# Substitutions in a minibinder against an Azohydromonas CHAD domain-containing protein

A tyrosine flanked by nonpolar side chains marked one end of a largely helical site on the target, a CHAD domain-containing protein from Azohydromonas. Much of the remaining site was acidic.

Target sequence: MHTLWNTVRDDHQTIRIYLDKIEGLKRERPQLRCAALRELLAFVAARDAALAEVLPMAGAPAHAAQALQARRRACRHALFQGLRLEPHSADWWSFFADGRRRLMAGMRWEEMLLRRMSPPRDAEALLDAYVDRRERLLPHARAQLQRLQARPEPEEMPLPAAA

Starting binder, 88 residues: MKEKEFKKEIQKYIKKLKKLVKKIKKNPDDDDIVEKGYKKAKKLRKKVRKLAKKHPDYKEVGRELKRKFERNFRLIQVKKVFNKKKKK

Predicted complex (target, then binder):
């Protein structure tokens, strides 16, 4: 569990870096801001899918894993709605702020959950599965976002799947 | 190869990666430095992964060193995303 915990914390730091840099672009370079948000959302989606696969195997209670999924879904939805808007609009910043708030809160909740969990017997195998899955899903998440962004109807951003 | 040699080899790749991170930090708006650094970082990543696969008997040590490598690699990956010459 400590190895998985450290890796999840590293992913949280990556997410924080993305959030800080996107926020720092402000009104400059709106296309870069949207591209960065797209990449952040792809990373979050790939990470969420990998964690969803590993948490039950690590011994997380079913209700905790389910609550996490619902929370992650809400985060992805908020960020995706912002991504569909004009970068200069007040609504863009409103959805980004909401998504940021939800993402930060969710990361705190994940850290609390993982800290309480007993180390699983297969902790290193679960870590390998988590990292490998996240990396394999990342390009699929990117492709999915590109396709969904082209659609006129708002959709929830689902977790990516690999063939 | 002995565990000590395995650690030393991966630590060598981590050191090279940290030098790339420093160079990119010193030249944050230089698209060529960021792009070239990212390409070199990907080559180092392949070497780390290949060496770790060759030595499953050092799985625990290899995993921790791989994690340290990936942490630094992520910094370059994020910087690549925010490169101003990116056409997106």
């Amino acid at each position: 569990m400590h190895t998985l915990w450290n890796t999840v914390r590293d992913d949280h730091q990556t997410i924080r870096i993305y959030l800080d840099k996107i926020e720092g672009l402000k009104r400059e370079r709106p296309q870069l801001r949207c591209a960065a948000l797209r990449e952040l959302l792809a990373f979050v989606a790939a990470r969420d899918a990998a964690l969803a696969e590993v948490l039950p195997m690590a011994g997380a209670p079913a209700h905790a894993a389910q609550a996490l999924q619902a929370r992650r879904r809400a985060c992805r939805h908020a960020l995706f709605q912002g991504l569909r808007l004009e970068p200069h609009s007040a609504d863009w910043w409103s959805f980004f702020a909401d998504g940021r708030r939800r993402l930060m809160a969710g990361m705190r909740w994940e850290e609390m959950l993982l800290r309480r969990m007993s180390p699983p017997r297969d902790a290193e195998a679960l870590l390998d599965a988590y990292v490998d899955r996240r990396e394999r899903l990342l390009p699929h998440a990117r492709a999915q976002l590109q396709r969904l962004q082209a659609r006129p109807e708002p959709e929830e951003m689902p977790l990516p799947a690999a063939a | 190869m002995k565990e000590k040699e395995f650690k030393k080899e991966i630590q060598k790749y981590i050191k090279k990666l940290k030098k790339l991170v420093k160079k990119i930090k010193k030249n944050p708006d230089d698209d060529d430095i960021v792009e070239k650094g990212y390409k070199k970082a990907k080559k180092l990543r392949k070497k780390v992964r290949k060496l770790a696969k060759k030595h499953p008997d050092y799985k625990e040590v290899g995993r921790e060193l791989k994690r340290k490598f990936e942490r630094n690699f992520r910094l370059i990956q994020v910087k690549k995303v925010f490169n101003k010459k990116k056409k997106k």

Structures and outcomes alike were computed rather than measured, with each effect judged by comparing predicted interfaces.

The binder's third helix initially made most of the contacts. Its Arg63, Arg67, Arg71 and Arg74 paired with target carboxylates, while its Val78, Val81 and Phe82 gathered around that tyrosine, target Tyr18. Each step modified the working design, meaning the best design up to that point.

## Step 1: Arg49→Ala + Lys59→Glu

These substitutions were predicted to make the binder less potent than the starting design. Binder Arg49 and Lys59 had grazed target Glu135 and Asp128, respectively, and the variant could not be placed reliably. Losing positive charge near these acids may have hurt.

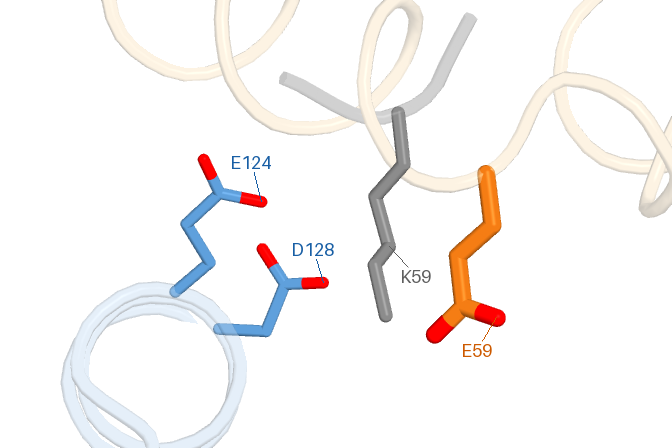
Lys59→Glu, with the old side chain gray, the new one orange, and target Glu124 and Asp128 blue. Each close-up shows one of several predicted models, with close polar atoms joined by dashes; a bond that most other predictions lack is treated as absent in the text.

## Step 2: Arg67→Tyr + Val81→Phe

As modelled, this variant bound more weakly than the working design. Binder Arg67 had formed a salt bridge with target Asp10, and Val81 had rested against target Tyr18, Ala36 and Glu39. No dependable pose emerged, leaving lost charge pairing and crowding by the larger ring both plausible.

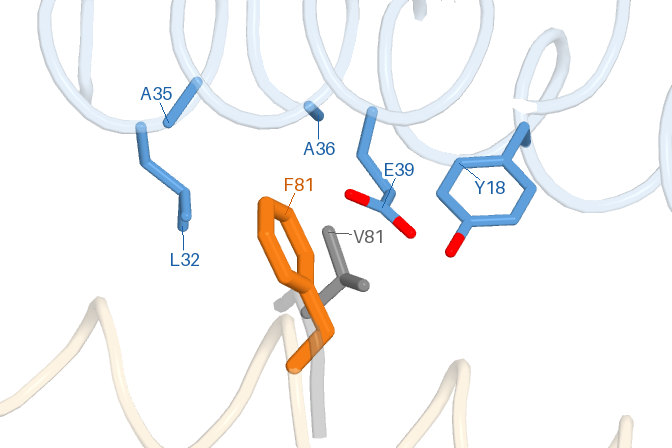
Val81→Phe beside target Tyr18, Ala36 and Glu39.

## Step 3: Arg71→Phe

In silico, affinity improved greatly, and this variant became the working design. Binder Arg71 had formed a salt bridge with target Asp10, whereas the phenylalanine lay against Asp10 and Gln13.

Binder Arg74 also changed partners, leaving target Glu135 for a salt bridge with Asp11 and a hydrogen bond to Thr14. Binder Arg45 lost its own bridge to Glu135. Aromatic rings can cover the carbon portions of polar side chains, and such packing may have seated the helix better.

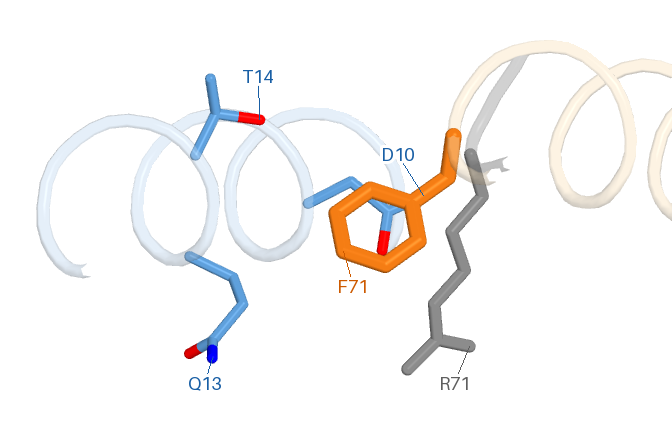
Arg71→Phe beside target Asp10, Gln13 and Thr14.

## Step 4: Phe71→Asp

For predicted binding, aspartate made the binder far inferior to the working design, and its placement became uncertain. The ring that had covered target Asp10 and Gln13 gave way to a short carboxylate, which Asp10 probably repelled.

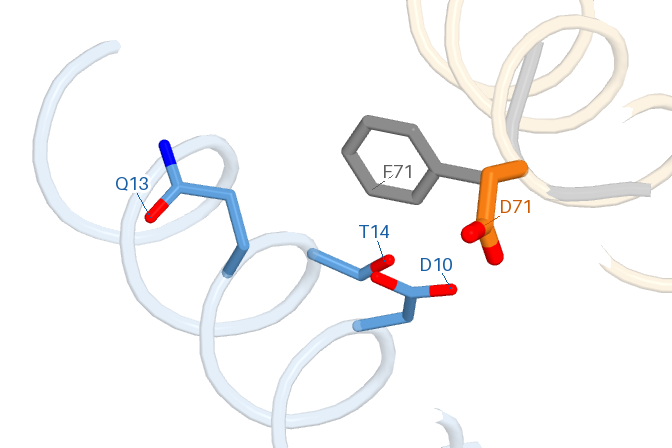
Phe71→Asp, overlaid on the earlier design's pose, with target Asp10, Gln13 and Thr14.

## Step 5: Phe71→Ser

Serine was expected to leave the binder far less potent than the working design. No reliable pose was found. Since serine is neutral, repulsion alone could not explain both losses at this position, suggesting that the ring's contact with target Asp10 and Gln13 mattered in itself.

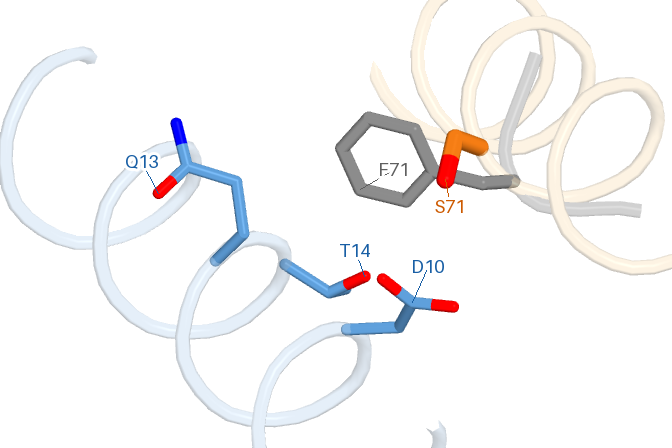
Phe71→Ser near target Asp10, Gln13 and Thr14.

## Step 6: Lys59→Arg + Val78→Tyr

This variant was computed to bind much more weakly than the working design. By now binder Lys59 had a salt bridge to target Asp128, and Val78 leaned against target Tyr18. Arginine preserved the charge, making tyrosine's bulk the likelier problem, but neither substitution was isolated and the pose was unresolved.

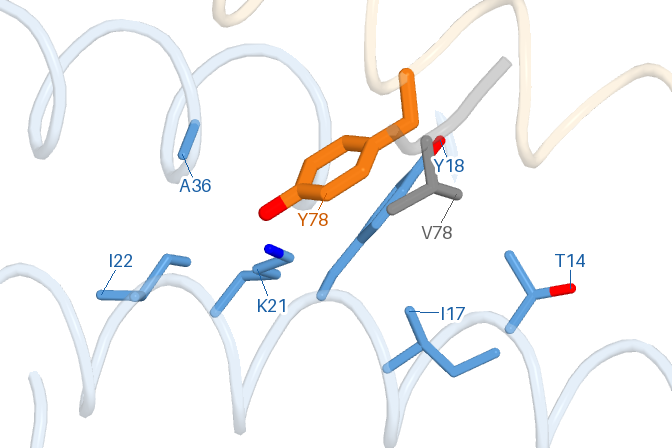
Val78→Tyr among target Ile17, Tyr18 and Lys21.

## Step 7: Glu64→Tyr + Leu75→Glu

Modelled affinity declined sharply relative to the working design. Binder Glu64 had only brushed target Asn6, as Leu75 had target Ile17, and the variant had no trustworthy placement. A charge beside nonpolar Ile17 may have been costly, though such light contacts explained little.

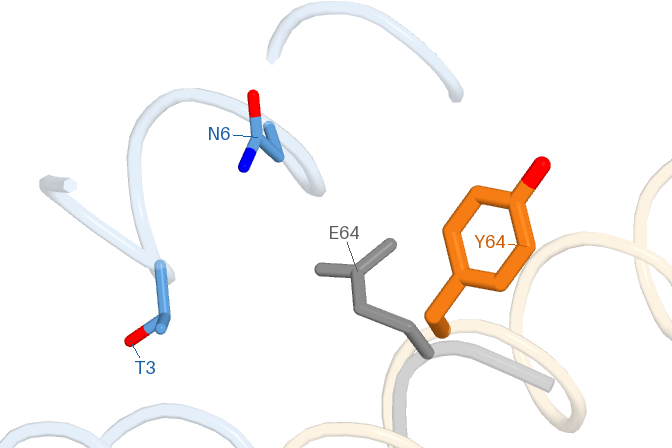
Glu64→Tyr near target Thr3 and Asn6.

## Step 8: Glu64→His

Histidine made the binder far inferior to the working design in predicted binding. It held no steady contact where glutamate had skimmed target Asn6. Binder Arg74 left target Asp11 and Thr14 and returned, along with Arg45, to Glu135, while binder Arg63 gained a hydrogen bond to the backbone of target Glu124. The loss may therefore have reflected a wider shift of the interface.

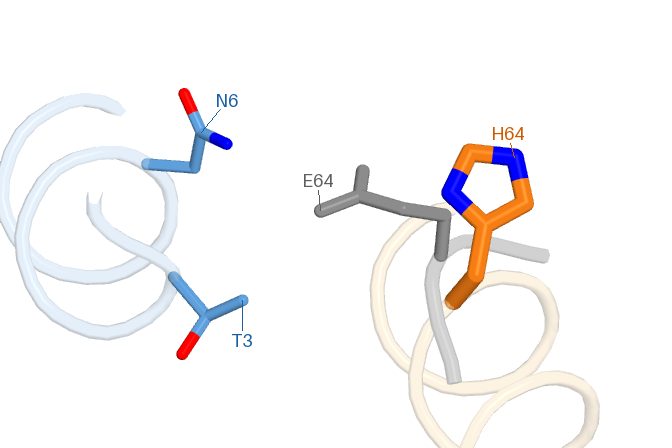
Glu64→His near target Thr3 and Asn6.

## Step 9: Lys84→Glu

This charge reversal was predicted to render the binder less potent than the working design. Lys84, in a binder loop, had made a backbone hydrogen bond with target Arg29. Glutamate settled against target Leu32 instead of pairing with that arginine, apparently a poor exchange.

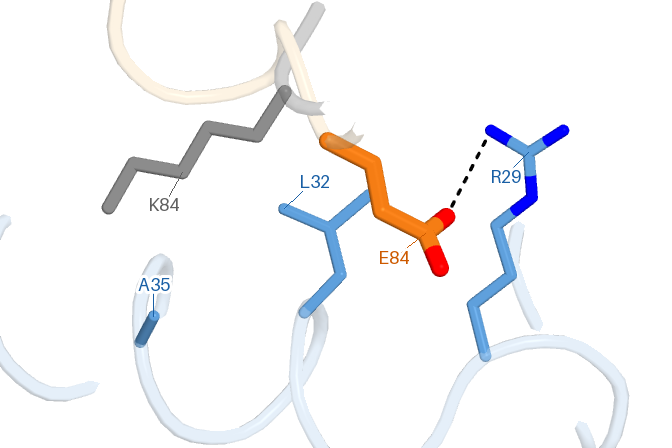
Lys84→Glu beside target Arg29, Leu32 and Ala35.

## Step 10: Phe82→Ala

In the predictions, this variant bound far more weakly than the working design. Binder Phe82 had nestled among target Tyr18, Lys21, Ile22, Leu25 and Ala36. Alanine's methyl group presumably left this largely hydrophobic pocket unfilled, and no clear binding mode remained.

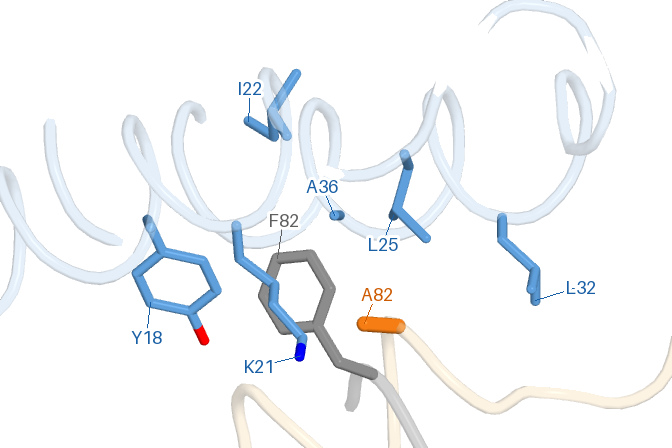
Phe82→Ala among target Tyr18, Lys21, Ile22, Leu25 and Ala36.

## Step 11: Phe82→Asp

Computed affinity fell far below that of the working design, again without a dependable pose. Aspartate removed the ring from the same target pocket, and burying its charge there would probably have meant shedding water with little compensation.

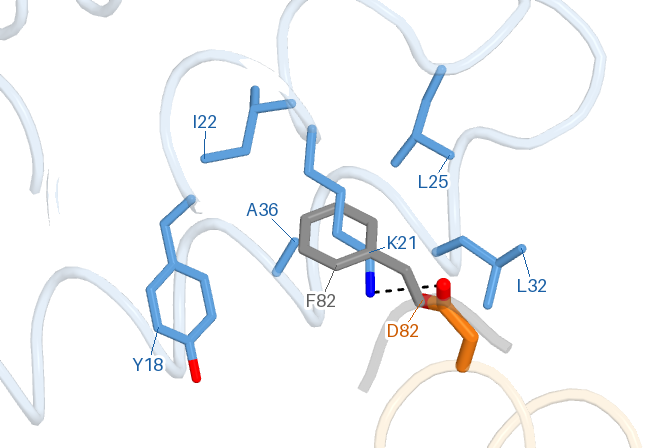
Phe82→Asp among target Tyr18, Lys21, Ile22, Leu25 and Ala36.

## Step 12: Arg63→Asn + Arg67→Ser

Together, these made a far poorer predicted binder than the working design. Binder Arg63 had paired with target Asp128 while lying along Glu124 and Leu127, and Arg67 had paired with target Asp10 beside Asn6. The variant's position was uncertain, but short, neutral side chains likely lacked both the necessary reach and charge.

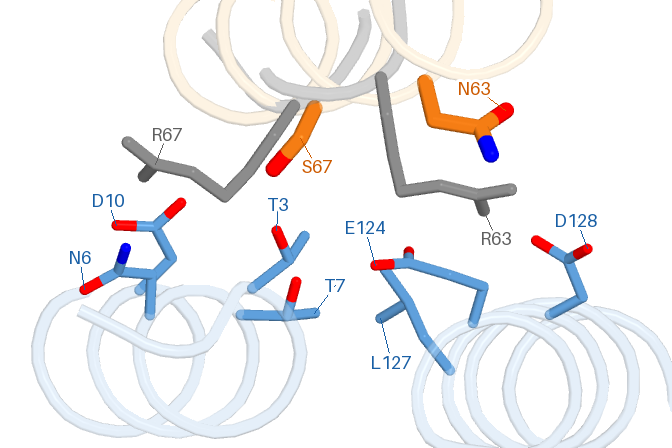
Arg63→Asn + Arg67→Ser, overlaid on the earlier design's pose, with target Asn6, Asp10, Glu124 and Asp128.

## Step 13: Glu64→Asp + Arg74→Ile

This pair was expected to make the binder much less potent than the working design, and it yielded no reliable pose. Isoleucine could not reproduce the polar bonds from binder Arg74 to target Asp11 and Thr14. Shortening binder Glu64, near target Asn6, may also have contributed.

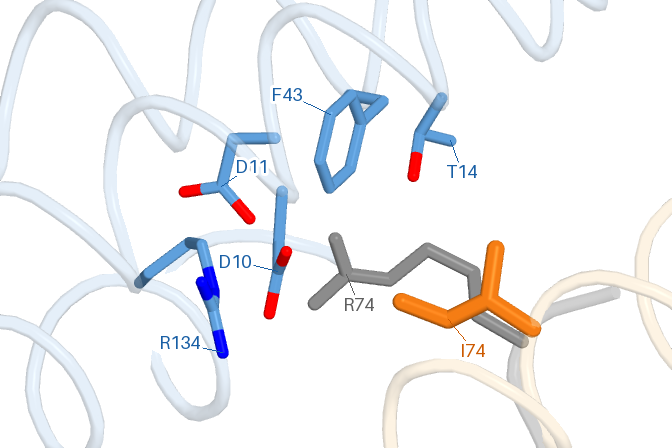
Arg74→Ile, overlaid on the earlier design's pose, with target Asp11, Thr14 and Phe43.

## Step 14: Gln77→Tyr + Val78→Ile

As modelled, this variant bound more strongly and became the working design, with Phe71 retained. Binder Gln77 had lacked a steady partner, whereas tyrosine lay against target Glu39 and hydrogen-bonded to Glu39 and Arg142. Binder Ile78 kept valine's contact with target Tyr18 and also reached Ile17 and Lys21. Binder Arg45 regained its bridge to target Glu135.

The new polar bonds, the modestly enlarged hydrophobic contact, or both could have produced the gain.

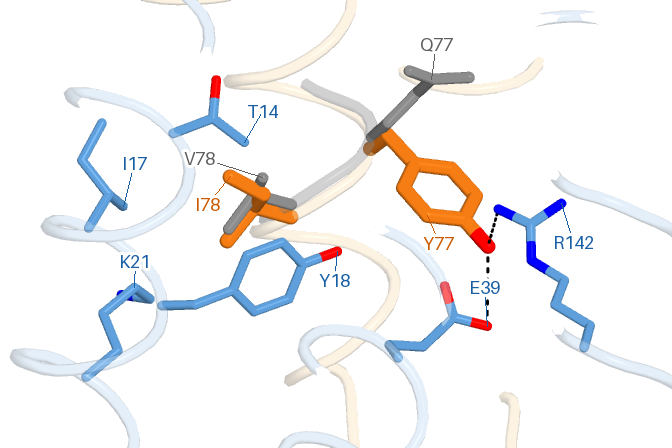
Gln77→Tyr + Val78→Ile with target Ile17, Tyr18, Lys21, Glu39 and Arg142.

## Step 15: Arg49→Lys + Arg74→Asn

In silico, affinity declined relative to the new working design. Binder Lys49 preserved the salt bridge to target Glu135. Asn74, however, only grazed target Thr14, where arginine had bonded to Asp11 and Thr14 and rested against Phe43. The contacts thus pointed toward position 74.

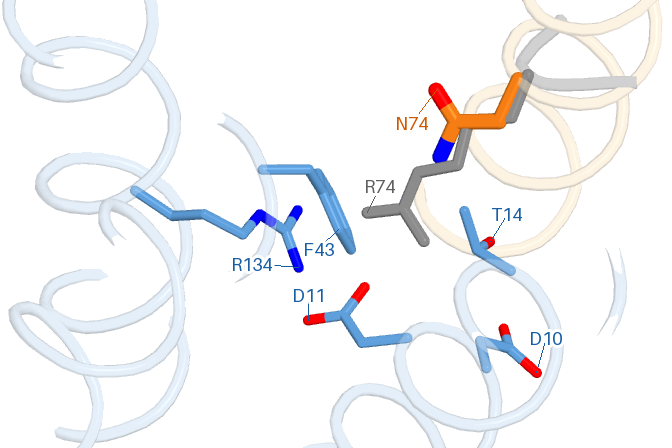
Arg74→Asn near target Asp11, Thr14 and Phe43.

## Step 16: Arg74→Asn

Alone, this substitution left the binder far inferior to the working design in predicted binding. Again only a faint contact with target Thr14 survived. Arginine's length and charge evidently outweighed any repulsion from nearby target Arg134. The contacts did not explain why the loss had been milder alongside Arg49→Lys.

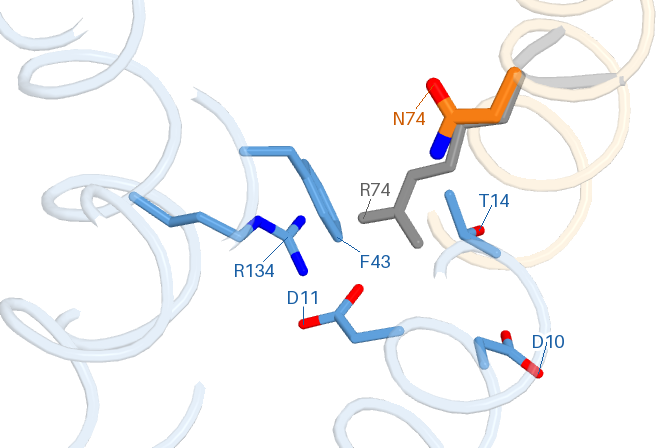
Arg74→Asn with target Asp11, Thr14 and Arg134.

## Step 17: Ile10→Leu + Arg74→Asn

This combination was predicted to be less potent than the working design. Position 10, in the binder's first helix, made no lasting target contact with either side chain. Asn74 again forfeited arginine's bonds, and binder Arg45 lost its bridge to target Glu135. Why this cost less than Arg74→Asn alone remained unclear.

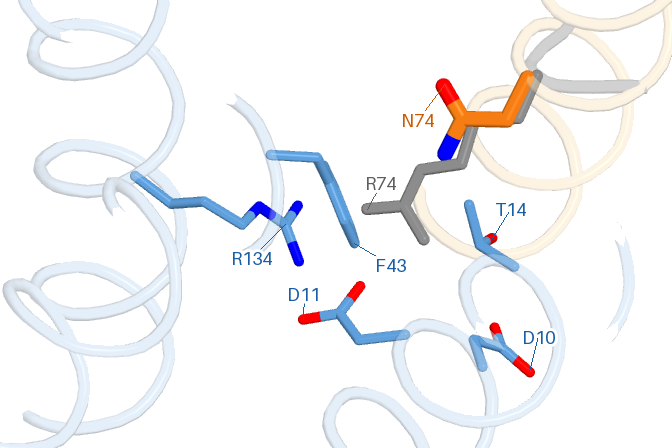
Arg74→Asn beside target Asp10, Asp11 and Thr14.

## Step 18: Glu64→Leu

This variant was computed to bind much more weakly than the working design. Binder Glu64 had lightly touched target Thr3 and Asn6, while leucine found no steady partner. Binder Arg67 lost its packing against target Asp10, and binder Glu60 no longer sat near target Glu124. These small changes did not readily account for so large a loss.

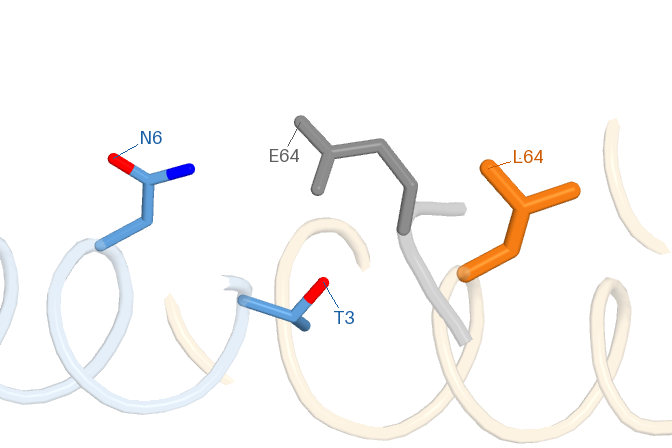
Glu64→Leu near target Thr3 and Asn6.

## The resulting design: Arg71→Phe + Gln77→Tyr + Val78→Ile

The design from step 14 was the best overall, with a confidently modelled interface and far better predicted binding than the start.

Final sequence: MKEKEFKKEIQKYIKKLKKLVKKIKKNPDDDDIVEKGYKKAKKLRKKVRKLAKKHPDYKEVGRELKRKFEFNFRLIYIKKVFNKKKKK

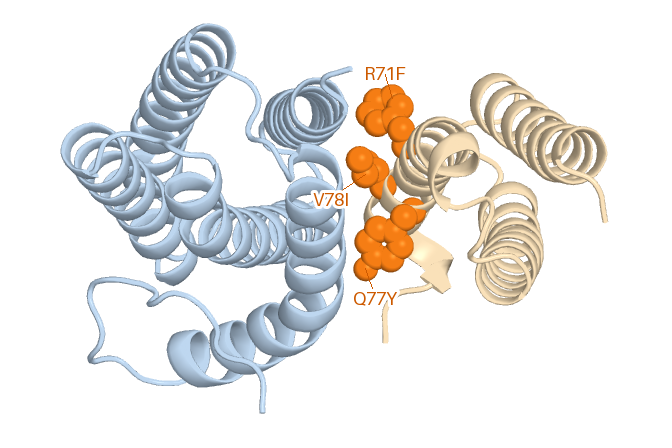
The final complex, with the target pale blue, the binder pale orange and the side chains that differ from the start as orange spheres.

## What this target wanted from a binder

The predictions favored a helix presenting hydrophobic side chains around target Tyr18: a ring at binder position 82 and compact aliphatic residues at 78 and 81. They also favored Phe71 over target Asp10 and Gln13, and Tyr77 reaching target Glu39 and Arg142, although Tyr77 was tested only together with Ile78.

Across the acidic surface, they favored long, positive side chains. Binder Arg74, engaging target Asp11 and Thr14, had the clearest support. Paired substitutions also suggested keeping binder Arg63 and Arg67, along with positive charges at 49 and 59. Binder Glu64 was best retained despite its sparse contacts.

The predictions argued against small or acidic residues at binder positions 71 and 82, shorter neutral replacements for the arginines at 63, 67 and 74, and glutamate at 84. Less certainly, because each came with another substitution, they disfavored aromatic rings at 78 and 81 and glutamate at 75.